Student: Isoleucine is the signature residue of this site, recurring along a helix of a tail fiber domain-containing protein from Vibrio.

The target sequence is: MNNFIVSIVSICAIYSGAAQANIGGICCPFSDSSMKNSISSLTYSEASQVLKLDSKKYTWKEDGSKDIGFIAQDVEKLFPELVHEREGKKTVDYDKLIAPILTIIKQQQAQIDILEDRINKNKH

The starting design, a two-helix minibinder of 74 residues, is: NSSSSSRRKALLMLLLMNIRADRQLQEIKERFEKMREKASSPEERRDAEELRRAIERRMDIVESIFQIILALLS

The two are predicted to dock like this:
Amino acid sequence: MNNFIVSIVSICAIYSGAAQANIGGICCPFSDSSMKNSISSLTYSEASQVLKLDSKKYTWKEDGSKDIGFIAQDVEKLFPELVHEREGKKTVDYDKLIAPILTIIKQQQAQIDILEDRINKNKH
Amino acid sequence: NSSSSSRRKALLMLLLMNIRADRQLQEIKERFEKMREKASSPEERRDAEELRRAIERRMDIVESIFQIILALLS
Repeated sequence: MNNFIVSIVSICAIYSGAAQANIGGICCPFSDSSMKNSISSLTYSEASQVLKLDSKKYTWKEDGSKDIGFIAQDVEKLFPELVHEREGKKTVDYDKLIAPILTIIKQQQAQIDILEDRINKNKH
Repeated sequence: NSSSSSRRKALLMLLLMNIRADRQLQEIKERFEKMREKASSPEERRDAEELRRAIERRMDIVESIFQIILALLS
């Protein structure tokens, strides 16, 4: 088994136990279609820009704590609509990165299925 | 926090989807290697090389997706 996959499975097992208690809290920002204009599908070309993000590690100046994440200015270059400014500092809507990731995963699955069909057809 | 919990659930679902894709790709690669050994003509070897590159492209994207999801979960 690939060492990378073994590591991911371990992380998944840790997080699985935490997921059970999520029902019953205050829900969800509004997302009704009547509140939106110019609705169209996110294209793979647009979504694939998320693959250009580089994960960073850093130390917070405020308290010296270490963290991992993305730098807002890097996100802004690729998805300016996910970056906002508050009190002179930039913030990132991390939750909305899920959308381009889902688009990529769907396309990836479609391409893997095509490869599987090619392999199966080459075997008589 | 319900928003943080919903985000984490969504990321875990995406992670599981990517794990399944990776397992499917590993099975495809194993079948490909057996077929590659039987490629005898120049055309068959060229076709095998094209398929190898396609498999590697999918594996690279799977790896990139893992890195992004893990960064968002941290």

Tutor: Every structure and every change in binding here is a computed prediction, unconfirmed by measurement. Each step makes substitutions in the parent sequence, the best binder so far. The residues replaced are always the binder's, and the partners they touch are the target's.

Student: The first step puts alanine in place of Ser5, valine in place of Phe32 and arginine in place of Glu63. Only Phe32 has a firm partner, target Ile119. Does the variant hold on as well as before?

Tutor: Just as well, in the prediction, so the parent stays. Valine still meets Ile119, which suggests that this contact needs no aromatic ring.

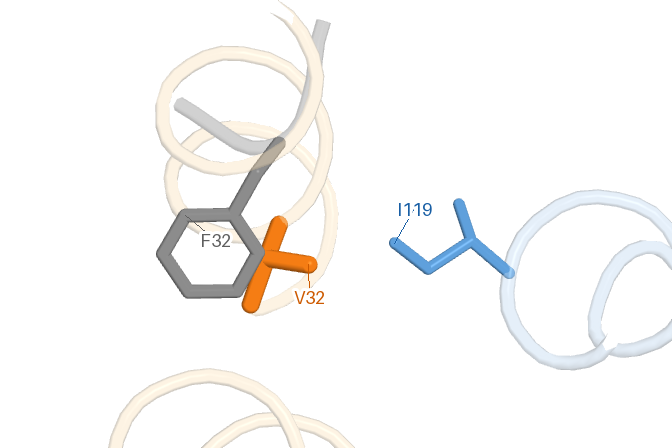
Valine in place of Phe32 beside target Ile119, with the old side chain gray, the new one orange and the target blue. The close-ups each come from a single predicted structure, whose polar contacts are dashed; the description keeps to bonds found in a majority of the models.

Student: Next come threonine in place of Met35, glutamine in place of Ala71 and valine in place of Ser74. Met35 rests on target Ile119 and Asn122, Ala71 on Phe70, and Ser74 grazes target Ile68. Is binding gained or reduced?

Tutor: Neither; predicted binding is about the same. Thr35 gives up the methionine's packing, while Gln71 reaches target Ile68 as well as Phe70. Loss and gain may cancel.

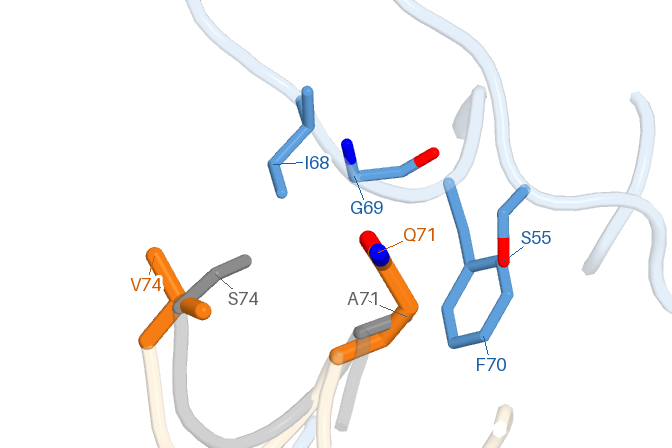
Glutamine in place of Ala71 and valine in place of Ser74, near target Ile68 and Phe70.

Student: Take glutamate in place of Ser5, methionine in place of Arg7 and alanine in place of Arg58. Arg7 forms a salt bridge with target Asp95; Arg58 hydrogen-bonds to Gln108 and lies along Gln111, Ile112 and Leu115. Would ordering this give me a better binder?

Tutor: No, an equivalent one is expected. Met7 touches Asp95 without the charge pairing, and Ala58 only brushes Leu115. Despite their contacts, both arginines appear dispensable.

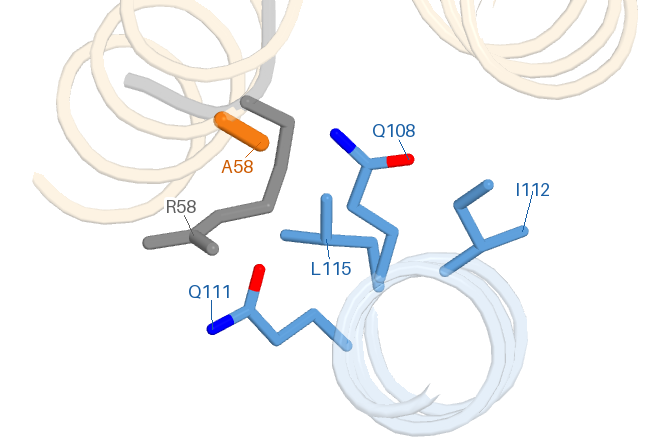
Alanine in place of Arg58, facing target Gln108, Gln111, Ile112 and Leu115.

Student: What about glutamate in place of Arg8, histidine in place of Leu15 and alanine in place of Met35? Arg8 touches target Tyr15, Leu15 touches Ile8, and Met35 meets Ile119 and Asn122. Does this bind more tightly than the parent?

Tutor: No; predicted binding is far weaker, and no reliable arrangement of the complex emerges. A reversed charge and a more polar side chain may suit the target's greasy N-terminal helix poorly, but their effects aren't separated.

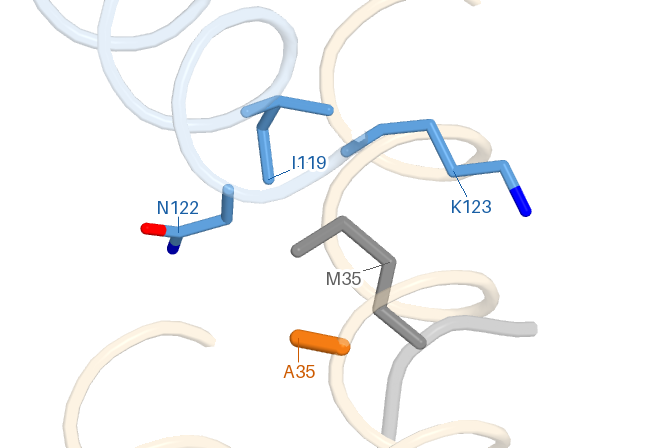
Alanine in place of Met35, laid onto the parent's pose near target Ile119, Asn122 and Lys123.

Student: Now alanine in place of Leu15, isoleucine in place of Leu51 and tyrosine in place of Ala54. The leucines contact target Ile8 and Ile119 respectively, and Ala54 skims Leu115 and Arg118. Up, down or flat?

Tutor: Flat, as computed. Ala15 loses its contact and Ile51 touches only lightly, but Tyr54 hydrogen-bonds to target Gln111 and covers Leu115, perhaps compensating.

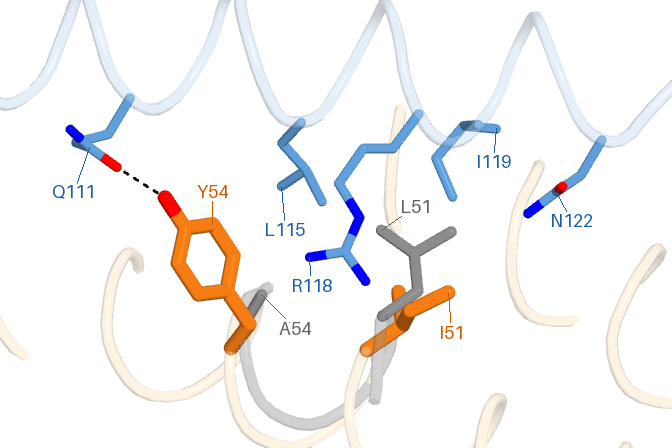
Isoleucine in place of Leu51 and tyrosine in place of Ala54, near target Gln111, Leu115 and Ile119.

Student: Give me a call on tryptophan in place of Leu25, tyrosine in place of Ile28 and methionine in place of Leu72. The first two share target Ile112, Ile28 adds Leu115 and Glu116, and Leu72 nestles against Phe70, Tyr94 and Leu97.

Tutor: Cut; modelled binding worsens greatly, leaving no trustworthy pose. Large rings may not fit where aliphatic side chains sit close against the target helix.

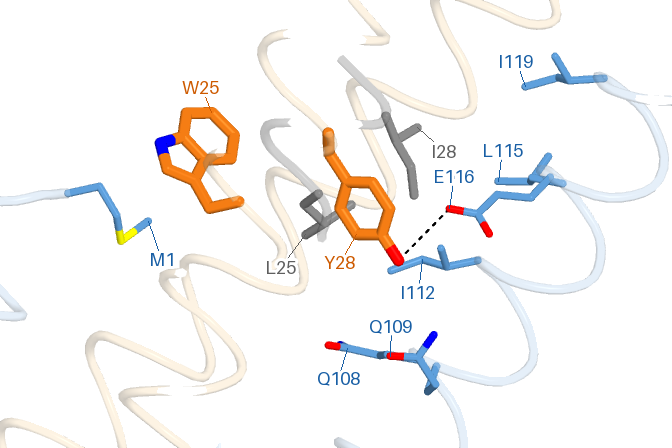
Tyrosine in place of Ile28 and tryptophan in place of Leu25, near target Ile112, Leu115 and Glu116.

Student: Then isoleucine in place of Arg31, phenylalanine in place of Met35 and lysine in place of Ile69. Arg31 bonds to target Glu116 and Asn120 and shares Ile119 with Met35; Ile69 sits on Ile101. Does this hold on as well?

Tutor: No, it is predicted to hold far less well, with no dependable placement. Burying lysine's charge against Ile101 is one plausible cost, and losing Arg31's polar bonds is another.

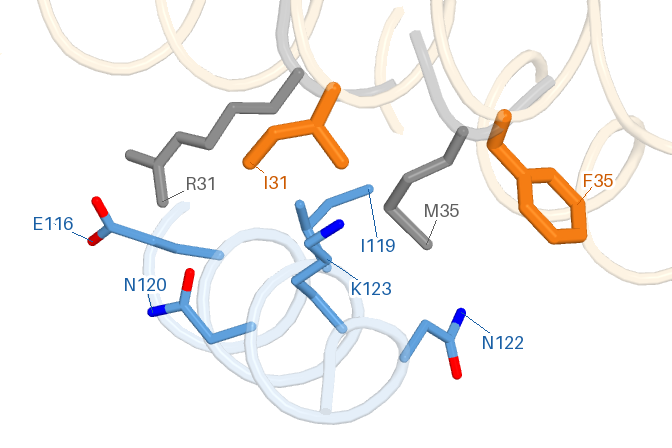
Isoleucine in place of Arg31 and phenylalanine in place of Met35, laid onto the parent's pose near target Glu116, Ile119 and Asn120.

Student: Methionine in place of Arg7 and alanine in place of Arg58 return, with alanine in place of Ser64. The arginines bond to target Asp95 and Gln108, and Ser64 grazes target Leu51. Gained or reduced?

Tutor: Neither, by the prediction. Met7 again leans on Asp95, and both alanines make only glancing contact, strengthening the inference that these arginines are optional.

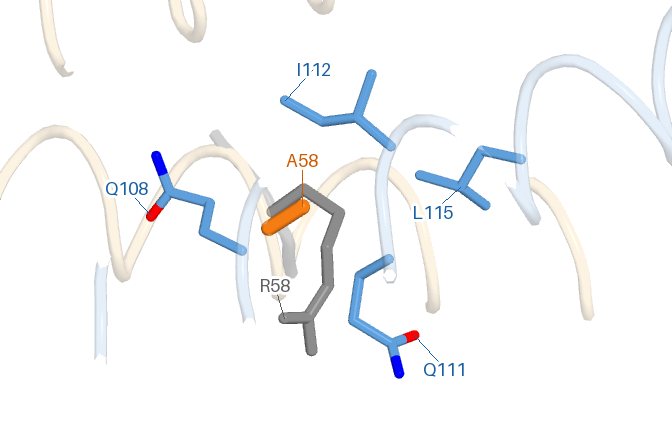
Alanine in place of Arg58, beside target Gln108 and Leu115.

Student: Consider leucine in place of Gln24, isoleucine in place of Leu51 and alanine in place of Ile61. Gln24 hydrogen-bonds to target Gln109, Asp113 and Glu116; Leu51 touches Ile119, and Ile61 touches Gln108. Would I be ordering a better binder?

Tutor: No, a worse one is expected. Leu24 keeps contact with target Ile112 but cannot hydrogen-bond, Ile51 shifts to Arg118, and Ala61 hardly reaches anything. A hydrocarbon beside acidic residues may be unfavorable, though lost packing could matter too.

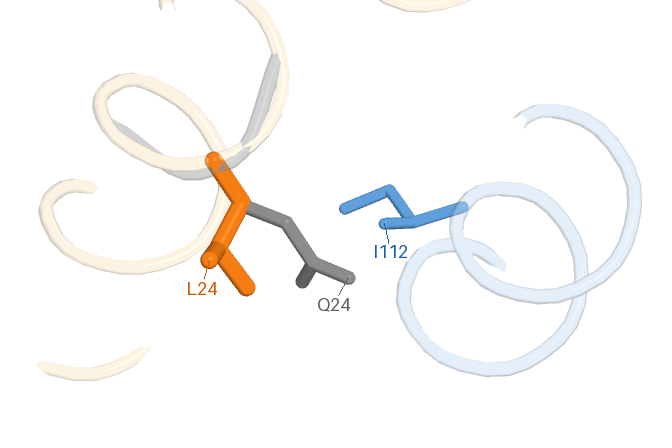
Leucine in place of Gln24 near target Ile112, with the parent laid onto the new pose.

Student: Next are tryptophan in place of Ala10, glutamine in place of Arg58 and serine in place of Ile61. Ala10 contacts target Ile98, and the others share Gln108. Is binding tighter?

Tutor: No, computed binding is essentially unchanged. Trp10 stays on Ile98, Gln58 lies against Gln111 and Leu115, and Ser61 hydrogen-bonds to Gln108, possibly standing in for the arginine.

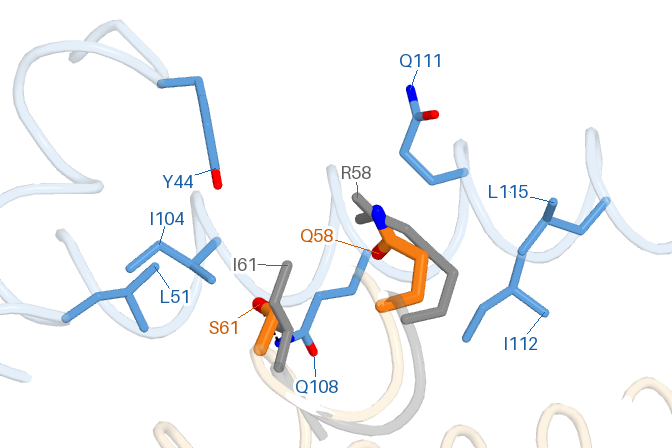
Glutamine in place of Arg58 and serine in place of Ile61, near target Gln108, Gln111 and Leu115.

Student: Now glycine in place of Arg7, asparagine in place of Ala21 and valine in place of Ala71. Arg7 pairs with target Asp95, Ala21 just reaches Gln109 and Ile112, and Ala71 touches Phe70. Up, down or flat?

Tutor: Up, in the prediction, and all three enter the parent sequence. Asn21 hydrogen-bonds to the backbone of target Ile105 and settles against Gln109 and Ile112. Val71 covers Gly69 and Phe70, while Gly7 gives up the salt bridge. The fuller fit of Asn21 and Val71 probably helps, though neither is tested alone.

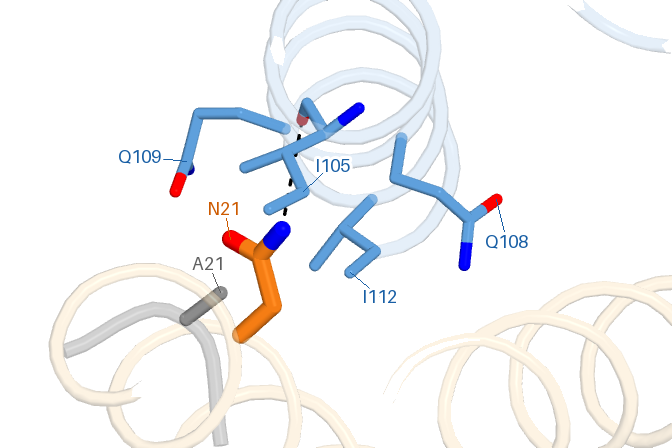
Asparagine in place of Ala21, among target Ile105, Gln108, Gln109 and Ile112.

Student: On that parent, glycine goes in place of Ala10, valine in place of Leu12 and arginine in place of Leu51. The old residues meet target Ile98, Cys12 (faintly) and Ile119, in that order. Keep, cut or indifferent?

Tutor: Cut; predicted binding falls sharply, and the binder finds no convincing position. Glycine may loosen the first helix, and arginine brings charge to a hydrophobic contact near target Arg118.

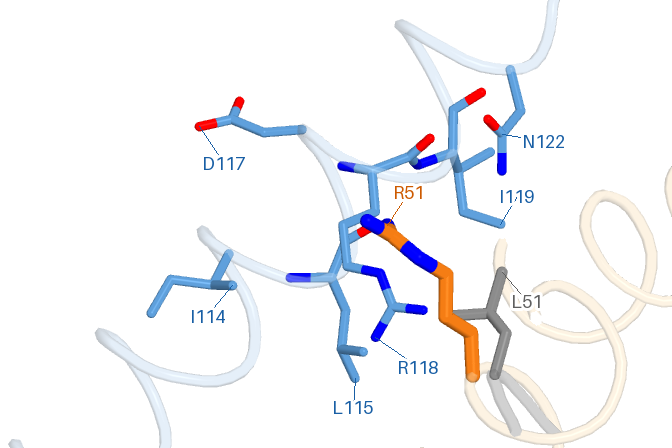
Arginine in place of binder Leu51, laid onto the parent's pose near target Leu115, Arg118 and Ile119.

Student: What of isoleucine in place of Gly7, tyrosine in place of Arg58 and threonine in place of Ile65? Gly7 brushes target Ile98, Arg58 stretches from Gln108 to Leu115, and Ile65 contacts Ile104 and Ile105. Does it hold as well?

Tutor: Yes, about as well in the model, so the parent stays. Ile7 meets target Asp95, Tyr58 hydrogen-bonds to Gln111, and Thr65 retains Ile105, perhaps because it branches like isoleucine.

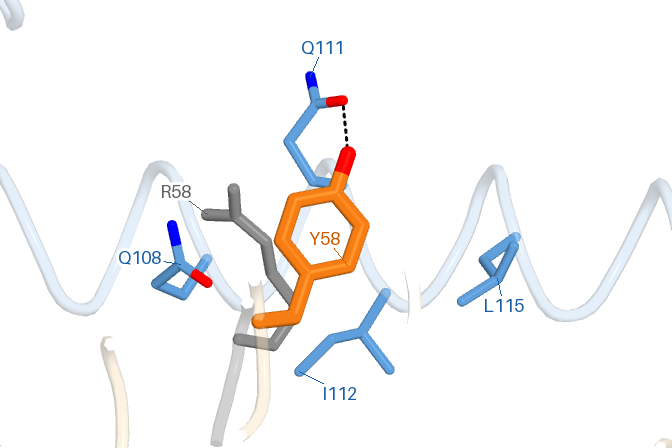
Tyrosine in place of Arg58, beside target Gln111 and Leu115.

Student: Then methionine in place of Leu14, tryptophan in place of Met17 and glutamate in place of Arg23. Leu14 sits among target Ile98, Ile101, Leu102 and Ile105, Met17 shares the last two, and Arg23 grazes Ile5. Gained or reduced?

Tutor: Greatly reduced, as predicted. The binder shifts, none of the new residues finds a steady partner, and Asn21 loses its bond to the target backbone. This patch seems to demand shape as well as hydrophobicity.

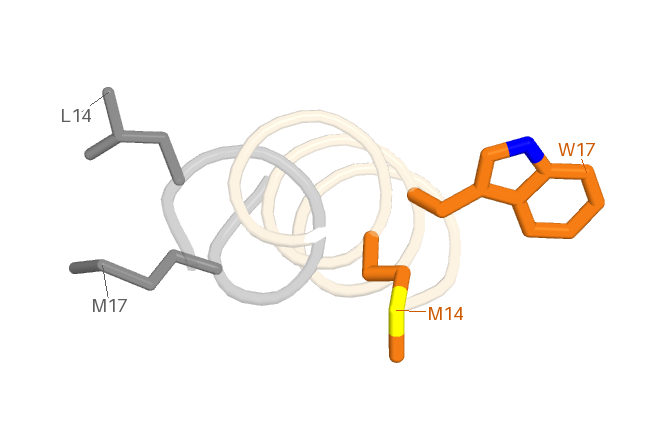
Methionine in place of Leu14 and tryptophan in place of Met17, with the parent laid onto the new pose.

Student: Suppose I order tyrosine in place of Leu11, phenylalanine in place of Leu16 and tyrosine in place of Arg31. Leu11 touches target Ile98, Leu16 has no regular partner, and Arg31 engages Glu116, Ile119 and Asn120. Is that a better binder?

Tutor: No, a far worse one is expected, without a reliable pose to inspect. Tyr11 may crowd Ile98, and Tyr31 cannot supply arginine's positive charge.

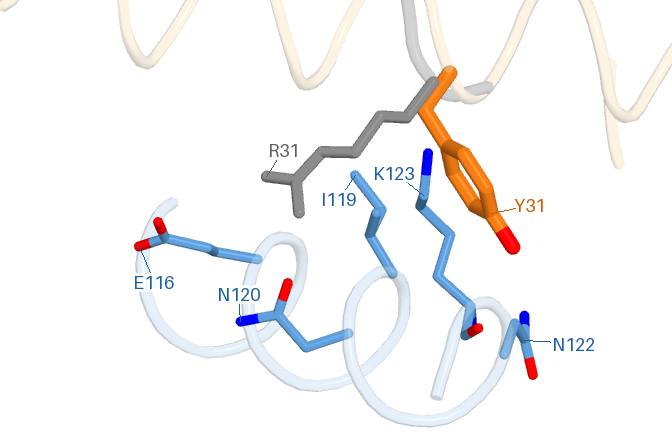
Tyrosine in place of Arg31, near target Glu116, Ile119 and Asn120.

Student: Next, isoleucine in place of Leu15, serine in place of Asn21 and glutamate in place of Asp22. Leu15 contacts target Ile8, Asn21 bonds to the Ile105 backbone, and Asp22 lacks a steady contact. Tighter than the parent?

Tutor: No; modelled binding is weaker. Ser21 bonds to target Gln108 instead, and Ile15 and Glu22 have no stable partners. Since losing the Ile8 contact is tolerated with alanine, the shorter side chain at 21 is the likelier cause.

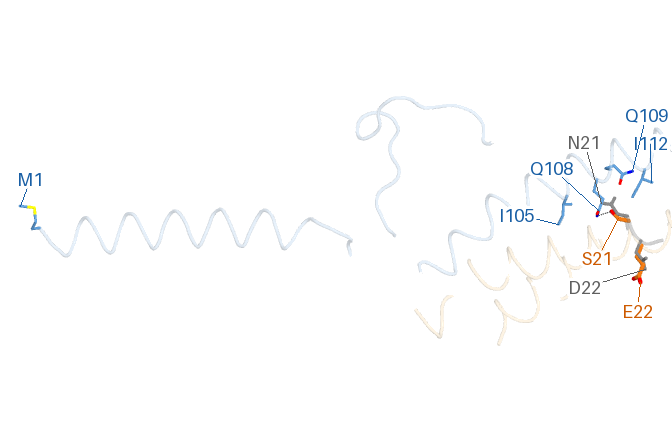
Serine in place of Asn21 and glutamate in place of Asp22, near target Ile105 and Gln108.

Student: Now isoleucine in place of Arg8, glycine in place of Asn21 and tryptophan in place of Gln26. Arg8 skims target Tyr15, Asn21 holds Ile105, Gln109 and Ile112, and Gln26 touches nothing consistently. Up, down or flat?

Tutor: Far down, by computation. Gly21 only brushes Gln109 and Ile112, and the other two make no lasting contact. Glycine removes the hydrogen bond and may weaken the helix, though contacts alone don't explain so large a drop.

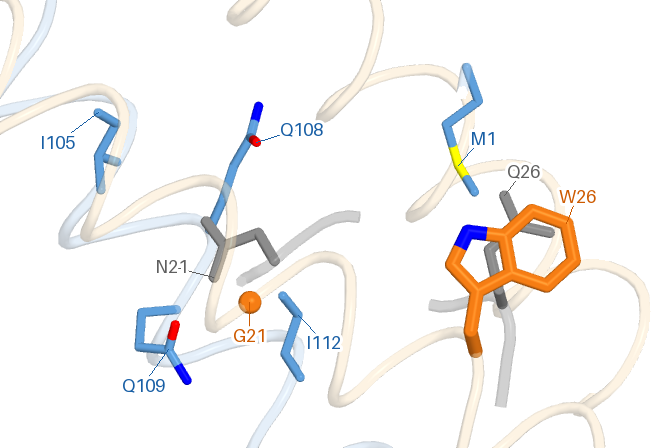
Glycine in place of Asn21 and tryptophan in place of Gln26, with target Ile105, Gln109 and Ile112.

Student: Give me a call on lysine in place of Ser2, lysine in place of Leu16 and arginine in place of Gln24. Ser2 grazes target Asn22, Leu16 has no steady partner, and Gln24 touches Ile112 and hydrogen-bonds to Asp113 and Glu116.

Tutor: Keep all three; predicted binding improves. Arg24 stays on Ile112 and forms salt bridges with both acids, although binder Arg31 loses its own to Glu116. Lys2 pairs with target Asp67, bonds to the backbone of target Ile68 and rests on Tyr94, while Lys16 stays free. Matching the target's negative charges probably helps, but the credit can't be divided.

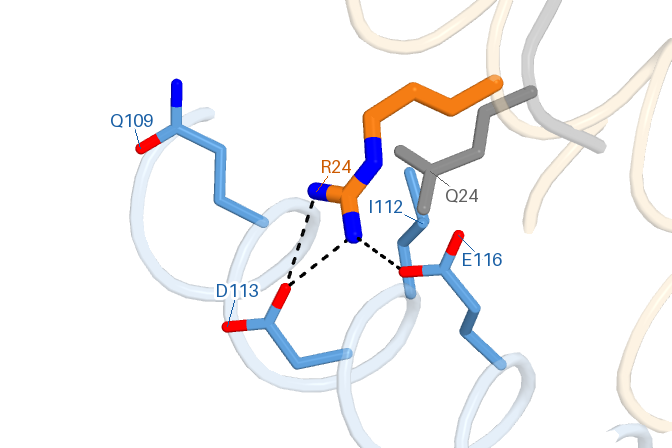
Arginine in place of Gln24, near target Ile112, Asp113 and Glu116.

Student: Which design comes out best overall?

Tutor: That one, predicted to bind far better than the start. It carries Lys2, Gly7, Lys16, Asn21, Arg24 and Val71.

Its sequence is: NKSSSSGRKALLMLLKMNIRNDRRLQEIKERFEKMREKASSPEERRDAEELRRAIERRMDIVESIFQIILVLLS

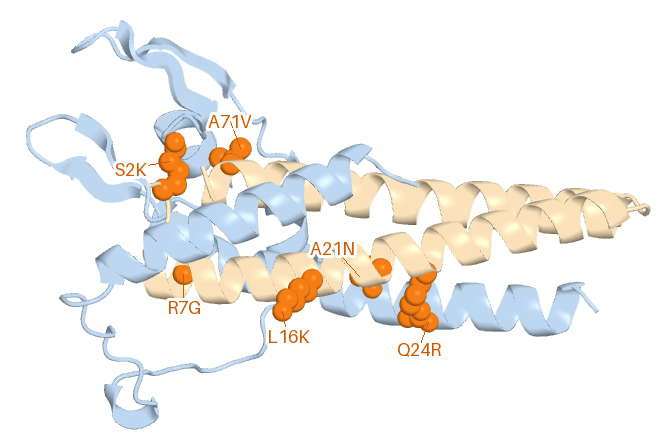
The final complex, with the target pale blue, the binder pale orange and side chains that differ from the start as orange spheres.

Student: So what does this target want from a binder?

Tutor: The predictions favor a snug aliphatic face along the target's isoleucine-rich helix: binder Leu11, Leu14, Met17, Leu25 and Ile28, backed by Ile69, Val71 and Leu72 on the second helix. Around that core, they favor asparagine at 21 to reach the target backbone, positive side chains at 24 and 2 to meet its acids, and keeping Arg31. Binder positions 7 and 58 accept varied side chains.

They disfavor large rings in the core, charges at binder positions 51 and 69, a shortened Asn21 and leucine at 24. Both variants that replace Arg8 also fare badly. Because substitutions always come in groups, each of these preferences remains an inference.